# Mutating a nanobody against a hemerythrin-like protein

The target is a hemerythrin-like domain-containing protein from Hyphomicrobiales.

Target sequence: MELEQIISTMRSNFATQLILCEELEAIADSLPGDVDTQKCLQAARMIYPAIKRAHDFEENKVFPLLSTNMGSYYGDAQPPLASSLERLRYEHWEDESYAEELSDALAGRITDVANAETIGYMLRGFFEGLRRHIAFETEFILPLLVRRLEAEN

Starting nanobody, numbered sequentially along the chain: QVQLQESGGGLVQAGGSLRLSCAASGSTTTLYNAGWYRQAPGKEREQVAGIYGGDIEDYADSVKGRFTISRDNDTVYLQMNSLKPEDTAVYYCAANPDEDTLFFTDMEYWGQGTQVTVSS

Here is the predicted structure of the unmutated complex.
């Protein structure tokens, strides 16, 4: 897969996950009295696949590029990238686990008022964490790929 | 107006393969969110596979590992391998061009269907 395609796919995955965050926020804002239970069932099926696909792409295609030949493109002034990539892998695992628990909650008794309050907290914790994860990758990871592409052209 | 047309159906022996295609046409052509559905005689229509923004794929449990959904700009495909007689149905392509949501309850556009018959 060419570097231009990798960058394009990473940007597309960010856009999709940000749409996911907006939709989850809308669900959270609709609780408890205005919730669309069919939309919750759709979300329950879609959250994990959406983030898992993005995480697998990064771990299989992006992170290996950043782990090899880094010194030739970025110089000695780079921060310790290996520890940043290890943290991102851990965040992927954390968010995937969270997505599974959130998906189970969304498929359950969402119209129960006590459950709605708990699900609202879970939704907000999830989409805010995902936004921060994407913001970090947009600010610090994506530019490394762009600089490499520019160096190769 | 988007129009969806399925092709690639037919008669195949059990264990065989078919590839369905769904071509979109019209003034606005987008298969941003698309899926394959099937309806056997006397049964309700069920989703078989979906492909959504970011190329997120979803499959019914009954077809996981055997069916693969994919797409080009204006065409969606369903590769069906290891076909079984219970896969016999009319297969429908459906799409929703809404790029601002991942969580639909309904597809907006539907094709007319293509017959798949798997003989034992």

All structures and binding outcomes here are predictions drawn from modeled interfaces, not measurements.

## Design 1: D55S+F103N

When D55S+F103N is modeled, the complex is destabilized relative to the start. The binder's D55, in CDR2, makes a backbone hydrogen bond with target R53. Its F103, in CDR3, lies against a broad helical patch that includes target L20, I27, A43 and M46.

The mutant cannot be placed reliably. A small, polar asparagine seems a poor cover for that largely hydrophobic patch, though D55S may contribute. The starting design stays.

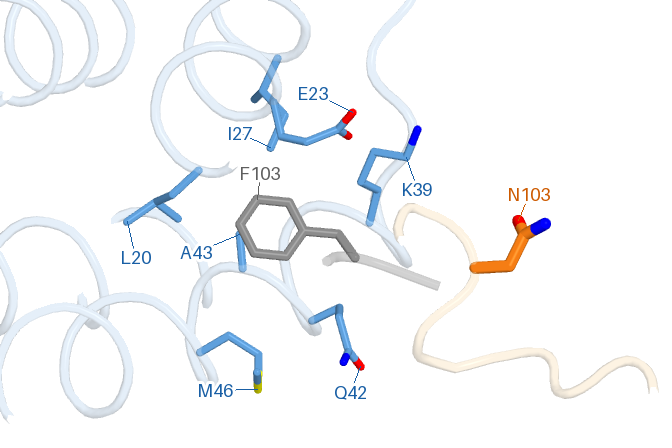
F103N on the earlier pose near target L20, I27, A43 and M46, with the old side chain gray, the new one orange and target residues blue. Only one of the repeated predictions is pictured each time, with dashes for its possible hydrogen bonds; a bond that most other predictions lack is treated as absent in the text.

## Design 2: T101S+F104Y

Against the starting design, T101S+F104Y is predicted to give a poorer binder. In CDR3, T101 hydrogen-bonds to target E23, while F104 only grazes target Q42. Both mutations are conservative, removing a methyl group and adding a hydroxyl, yet the model finds no dependable binding mode. The contacts do not explain why, and neither mutation is kept.

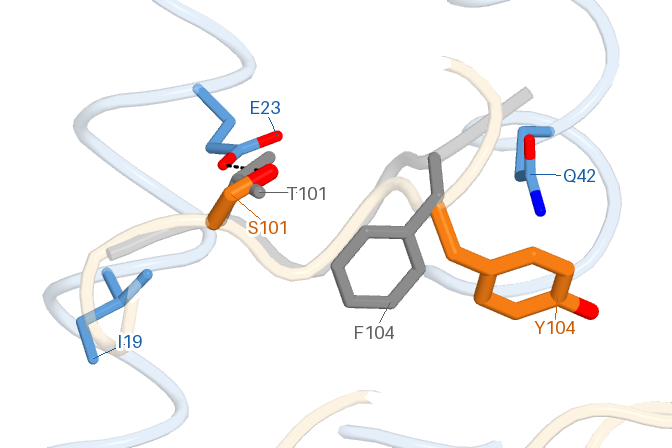
T101S and F104Y with target I19, E23 and Q42.

## Design 3: E57K+L102T+F104Y+T105P

E57K+L102T+F104Y+T105P is flagged for a possible loss of affinity. Of these binder residues, only L102 has a substantial contact, resting on target T16 and L20. E57 has no consistent partner, and F104 and T105 just brush the target.

The mutant's placement is uncertain. Threonine offers less hydrophobic surface than leucine, and proline could bend CDR3, but these effects cannot be separated. The starting design remains the best design so far.

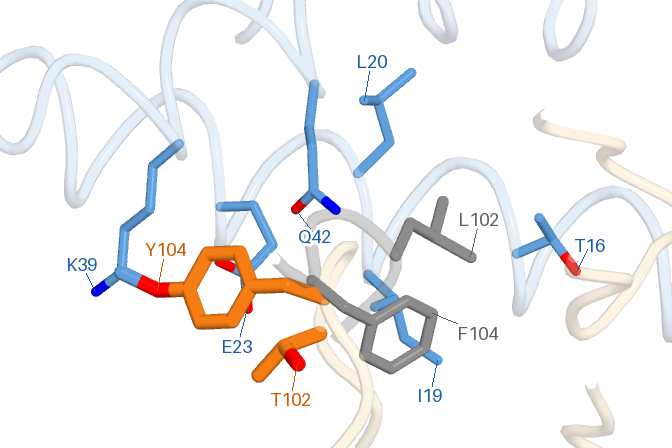
L102T and F104Y with target T16, L20, E23 and Q42.

## Design 4: G53R+D58I+E99P+D106G

Carrying G53R+D58I+E99P+D106G, the binder is predicted to be stronger than the starting design. In CDR2, G53 only skims target T16, whereas the new arginine lies against it and forms a hydrogen bond. D58 hardly reaches target R45, but isoleucine rests against both R45 and M46, plausibly because it suits their nonpolar portions.

In CDR3, P99 gives up E99's faint contact with target I19, and position 106 has no steady partner before or after. Elsewhere, binder D55 gains a salt bridge to target R53, F104 reaches target M46, and L102 leaves target T16. No single mutation can take the credit, and all four are carried forward.

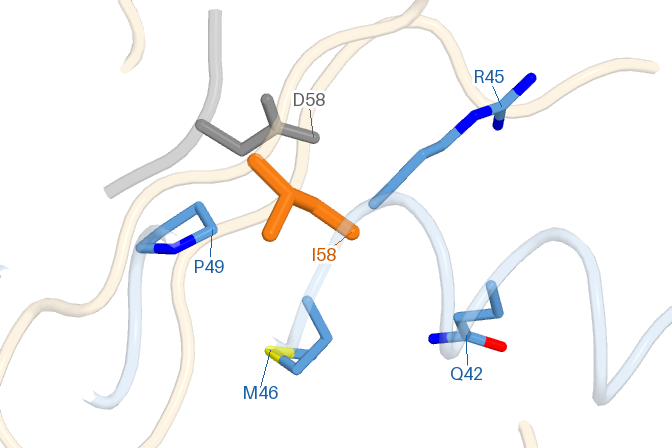
D58I with target Q42, R45, M46 and P49.

## Design 5: Y52L+F104D

Predicted affinity after Y52L+F104D stands below that of the best design so far, design 4. Binder Y52 hydrogen-bonds to target Q42 and leans on M46, and leucine keeps only the M46 contact. F104 by now spans target E23, K39, Q42, A43 and M46, with a backbone hydrogen bond to E23. Aspartate contacts only Q42, including through a backbone hydrogen bond.

The binder shifts, bringing its L102 against target L20 and M46 and its F103 against A43. That apparently fails to make up for the lost hydroxyl and ring contacts, and design 4 stays.

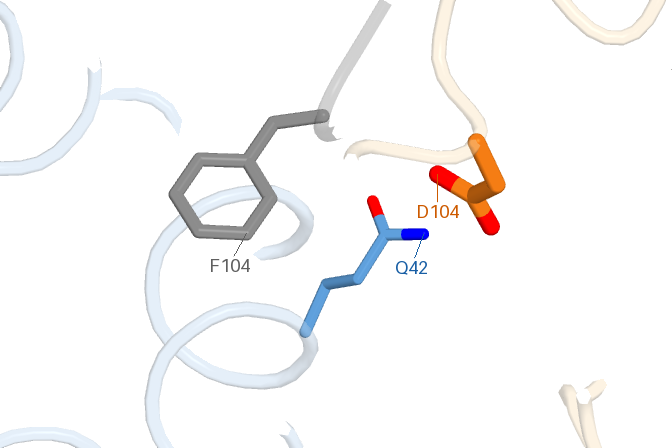
F104D beside target Q42, with the old binder laid onto the new pose.

## Design 6: I56D+F104D

When I56D+F104D is modeled, the complex is strongly destabilized, with no trustworthy placement. Binder I56 normally covers target P49 and A50, whose nonpolar side chains cannot compensate a buried charge. Aspartate at 104 again replaces a broadly contacting ring, close to the acidic target E23. Putting charge on both surfaces probably explains the loss, and both mutations are dropped.

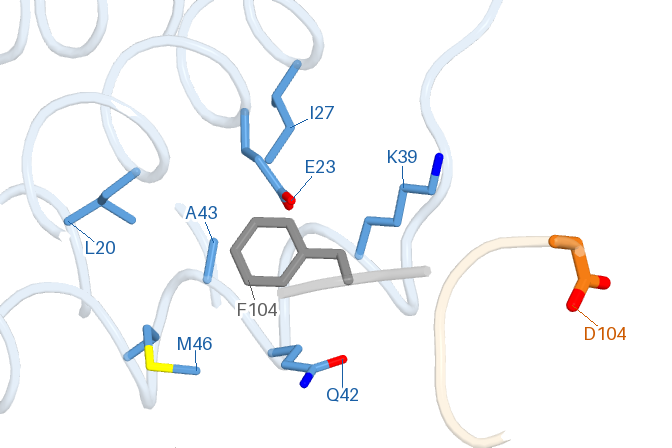
F104D on the earlier pose, with target E23, K39, Q42, A43 and M46.

## Design 7: D55H+E57L

Against the best design so far, D55H+E57L is predicted to give a much poorer binder. Binder D55 meets target R53 through a salt bridge, a backbone hydrogen bond and close packing, while E57 only grazes target P49.

The mutant has no settled position. Histidine cannot supply the negative charge, making the salt bridge the likelier cause, although E57L is not tested alone. Design 4 stays.

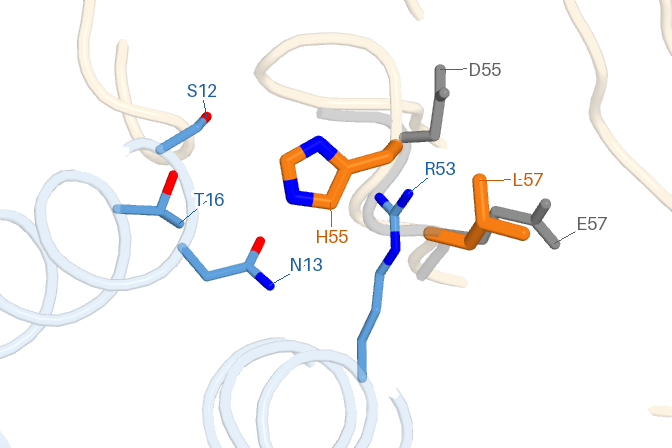
D55H and E57L on the earlier pose, with target S12, N13, T16 and R53.

## Design 8: G54Y

G54Y is flagged for a possible large loss of affinity, and the model cannot dock it convincingly. Binder G54 has no steady target contact in design 4, so lost contacts do not explain this. It sits between the binder's R53 and D55, which both engage the target. Glycine may allow a backbone turn, or a close approach, that a bulky ring prevents. It is retained.

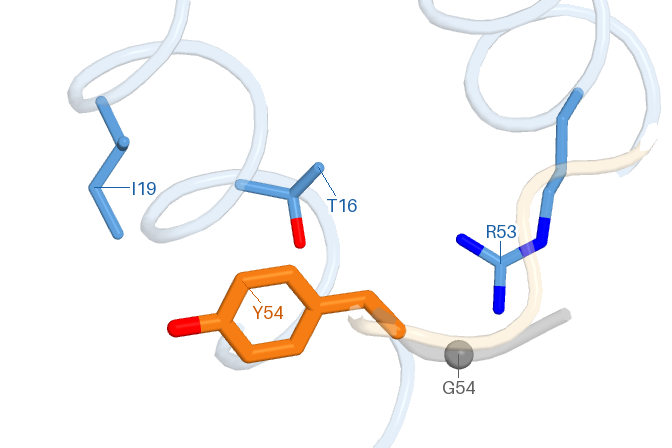
G54Y with target T16, I19 and R53.

## Design 9: G54F+I56E

Carrying G54F+I56E, the binder is expected to be far weaker than the best design so far. Another ring replaces the CDR2 glycine, and another acid replaces the isoleucine covering target P49 and A50. No reliable complex emerges. Since G54Y alone is so costly, phenylalanine might account for the whole loss, leaving the effect of I56E uncertain. Neither is kept.

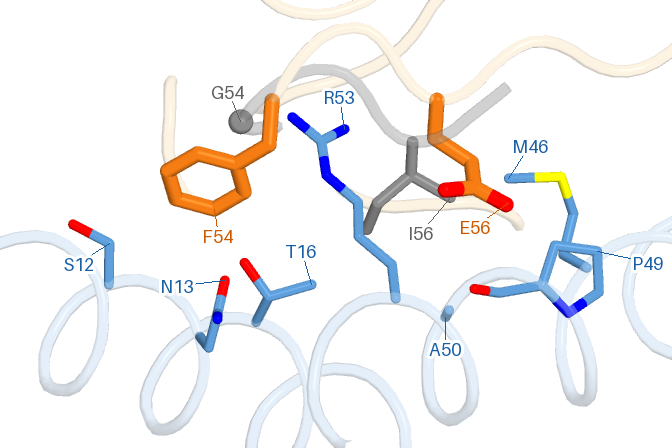
G54F and I56E with target T16, P49, A50 and R53.

## Design 10: L31I+R53F+I58S+P99E

Predicted affinity after L31I+R53F+I58S+P99E stands far below that of the best design so far, and the binding mode is unresolved. Binder L31, in CDR1, and P99 have no consistent target contacts. Phenylalanine at binder position 53 cannot reproduce arginine's side-chain hydrogen bonding near target T16, and serine at 58 offers little surface to target R45 and M46. These two CDR2 changes are the natural suspects, and design 4 stays.

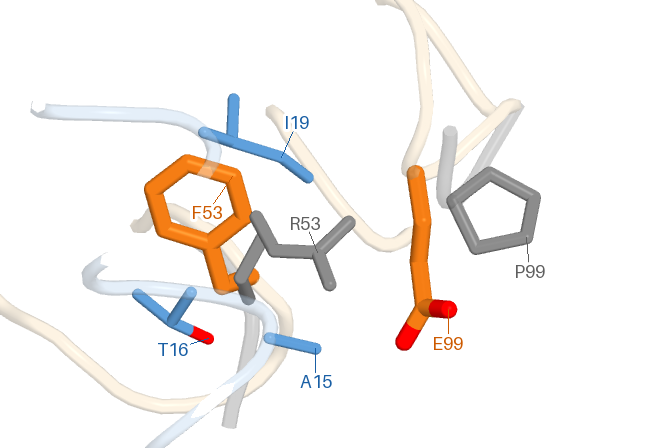
R53F and P99E with target A15, T16 and I19.

## Design 11: I58G

When I58G is modeled, the complex is severely destabilized and the binder finds no clear position. This single mutation removes the side chain lying against target R45 and M46. It supports the idea that I58 contributes useful packing, though glycine may also loosen the binder's backbone. Isoleucine is retained.

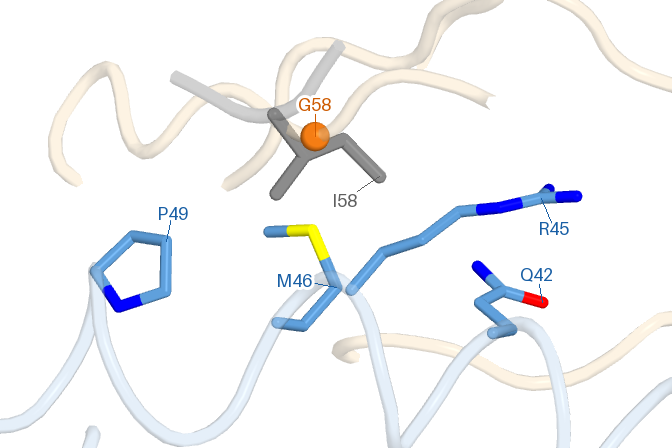
I58G with target Q42, R45, M46 and P49.

## Design 12: L102E+F103Y

Against the best design so far, L102E+F103Y is predicted to give a much poorer binder. Binder L102 rests against target E23. F103 contacts target T16, L20 and M46, with backbone hydrogen bonds to E23 and Q42.

The mutant cannot be positioned with confidence. Glutamate would put like charges together, and tyrosine would bring a hydroxyl to a mostly nonpolar patch. Either could be responsible, and both are discarded.

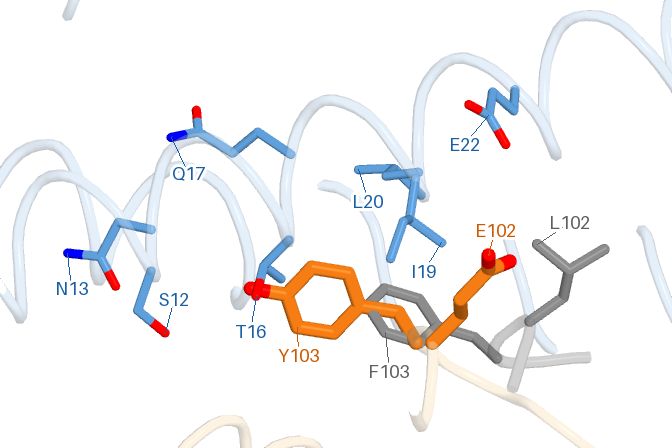
L102E and F103Y on the earlier pose, with target T16, I19, L20 and E22.

## Design 13: Y59Q

Y59Q is flagged for a possible gain in affinity. Tyrosine and glutamine at this CDR2 position both only skim target R45, so direct contact does not explain the result.

The differences lie elsewhere. Binder L102 gains contact with target L20 and a backbone hydrogen bond to E23, and F103 reaches target I27. Meanwhile, Y52 loses its hydrogen bond to target Q42, and F104 leaves Q42 and A43. The effect may be an indirect reseating of the loops. This becomes the best design so far.

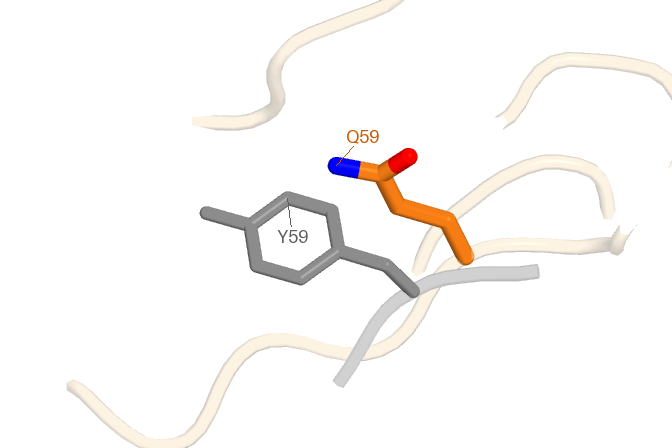
Y59Q, with no target residue close enough to be drawn.

## Design 14: F103L+F104L

Carrying F103L+F104L, the binder is predicted to be stronger than design 13. Before the change, F103 contacts target E23, I27, Q42, A43 and M46, while F104 lies over E23, A26, I27 and K39. Afterward, both leucines meet target L20 and M46, and L104 also covers E23, Q42 and A43. Both make backbone hydrogen bonds to E23, and L103 makes another to Q42.

Binder Y52 regains its hydrogen bond to target Q42, and L102 trades its L20 contact and backbone bond for packing against E23. Leucines remain hydrophobic but are smaller than the rings, and may fit better between the target's helices. The pair is carried forward, with the credit undivided.

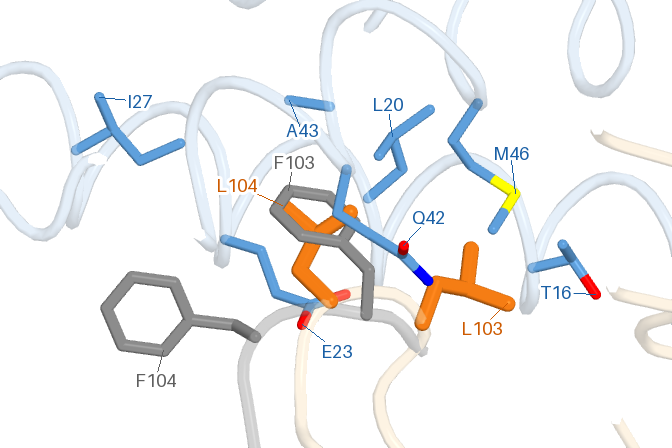
F103L and F104L with target L20, E23, Q42, A43 and M46.

## Design 15: R53Y+D55N+L103T+L104T

Predicted affinity after R53Y+D55N+L103T+L104T stands far below that of the best design so far, now design 14. In CDR2, the binder loses the arginine that bonds to target T16 and the charge that pairs with target R53. In CDR3, shorter, more polar threonines replace the leucines over target L20 and M46. No credible placement remains, and with both loops altered the cause cannot be narrowed down. None is kept.

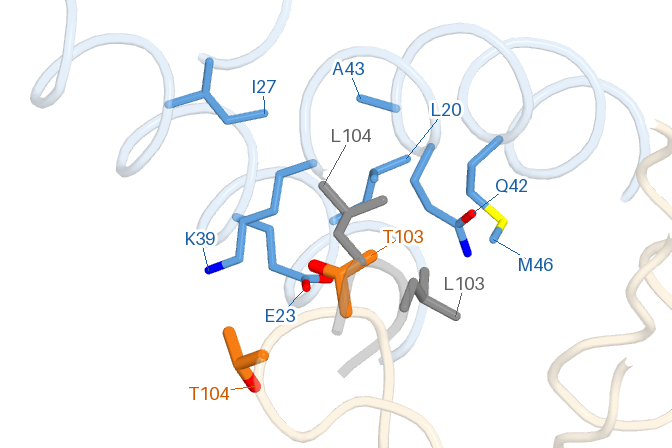
L103T and L104T on the earlier pose, with target L20, E23, Q42, A43 and M46.

## Design 16: Y52R+E57A+D100N+L104I

When Y52R+E57A+D100N+L104I is modeled, the complex is greatly destabilized and its geometry is uncertain. Binder E57 and D100 only brush target P49 and I19, respectively. The other mutations alter more central residues: arginine replaces the tyrosine at target Q42 and M46, and isoleucine moves the side-chain branch of the closely packed L104. This design cannot distinguish their effects, and design 14 stays.

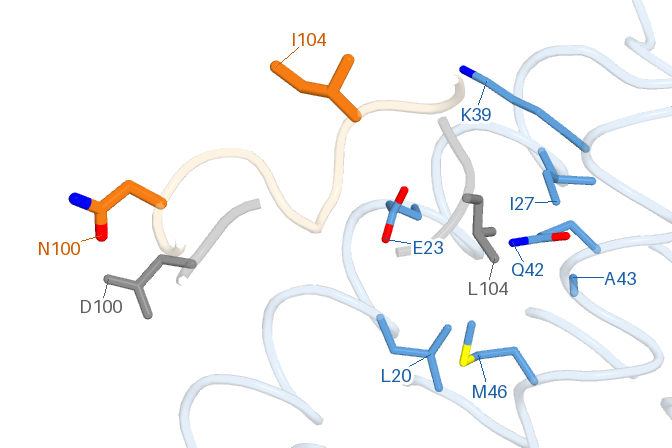
L104I and D100N on the earlier pose, with target L20, E23, Q42, A43 and M46.

## Design 17: T101F+L103N

Against the best design so far, T101F+L103N is predicted to give a far poorer binder. Binder T101 only grazes target I19, and phenylalanine finds no steady partner. N103 keeps none of leucine's contacts with target L20, M46, E23 or Q42.

The neighbors suffer too. Binder L104 loses target L20 and its backbone bond to E23, while L102 moves from E23 to I19. As in design 1, this suggests that position 103 needs a hydrophobic side chain, though asparagine is never tested alone. Both mutations are dropped.

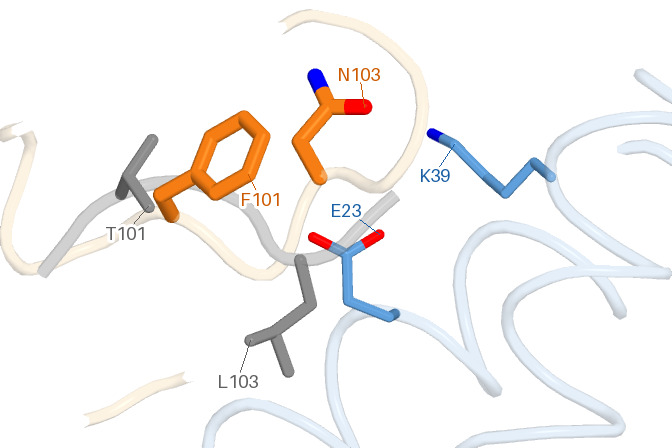
T101F and L103N with target E23 and K39, the old binder laid onto the new pose.

## Design 18: Y52R

Y52R is flagged for a possible large loss of affinity, with no dependable binding mode. Tyrosine offers both a ring for target M46 and a hydrogen bond to Q42. Arginine can hydrogen-bond, but is flexible and charged, and probably covers methionine poorly. This mutation alone could account for design 16, so L104I cannot be judged from that result. Tyrosine stays.

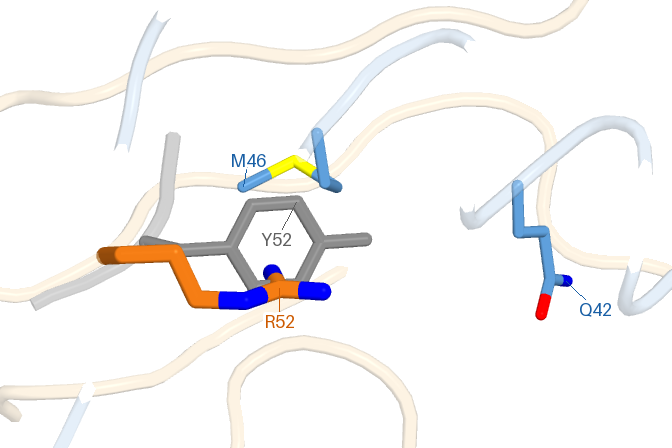
Y52R with target Q42 and M46.

## The final design

Design 14 is the best overall, with a confidently modeled interface and predicted binding far better than the start. It carries G53R+D58I+Y59Q+E99P+F103L+F104L+D106G.

Final sequence: QVQLQESGGGLVQAGGSLRLSCAASGSTTTLYNAGWYRQAPGKEREQVAGIYRGDIEIQADSVKGRFTISRDNDTVYLQMNSLKPEDTAVYYCAANPDPDTLLLTGMEYWGQGTQVTVSS

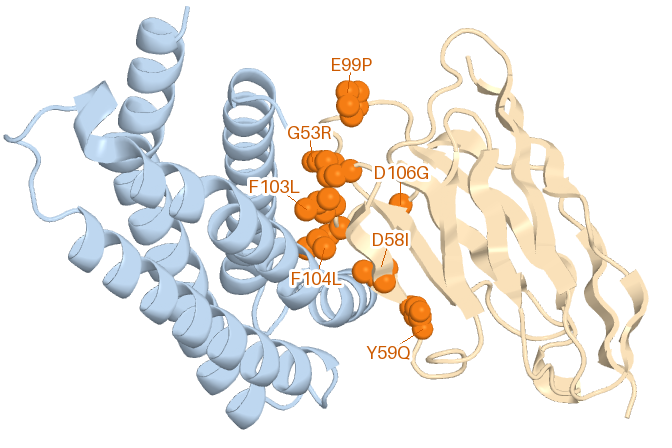
The whole final complex, with the target pale blue, the binder pale orange and side chains that differ from the start shown as orange spheres.

## What this target wants from a binder

The predictions favor hydrophobic cover around target M46, which binder positions 52, 58, 103 and 104 all contact. In CDR3, leucines at 103 and 104 do best among the combinations tried, reaching target L20 while making backbone hydrogen bonds to E23 and, from 103, Q42. L102 adds packing against target E23.

In CDR2, the predictions favor tyrosine at 52 for target Q42 and M46, arginine at 53 for target T16, and aspartate at 55 for target R53. Isoleucine at 56 covers target P49 and A50, and isoleucine at 58 meets R45 and M46. Glycine at 54 and glutamine at 59 are preferred despite little direct contact.

The clearest things to avoid, each shown by a single mutation, are arginine at 52, tyrosine at 54 and glycine at 58. Combined mutations also argue, less directly, against acids at 56, 102 or 104, small polar residues at 103 and 104, and losing the negative charge at 55.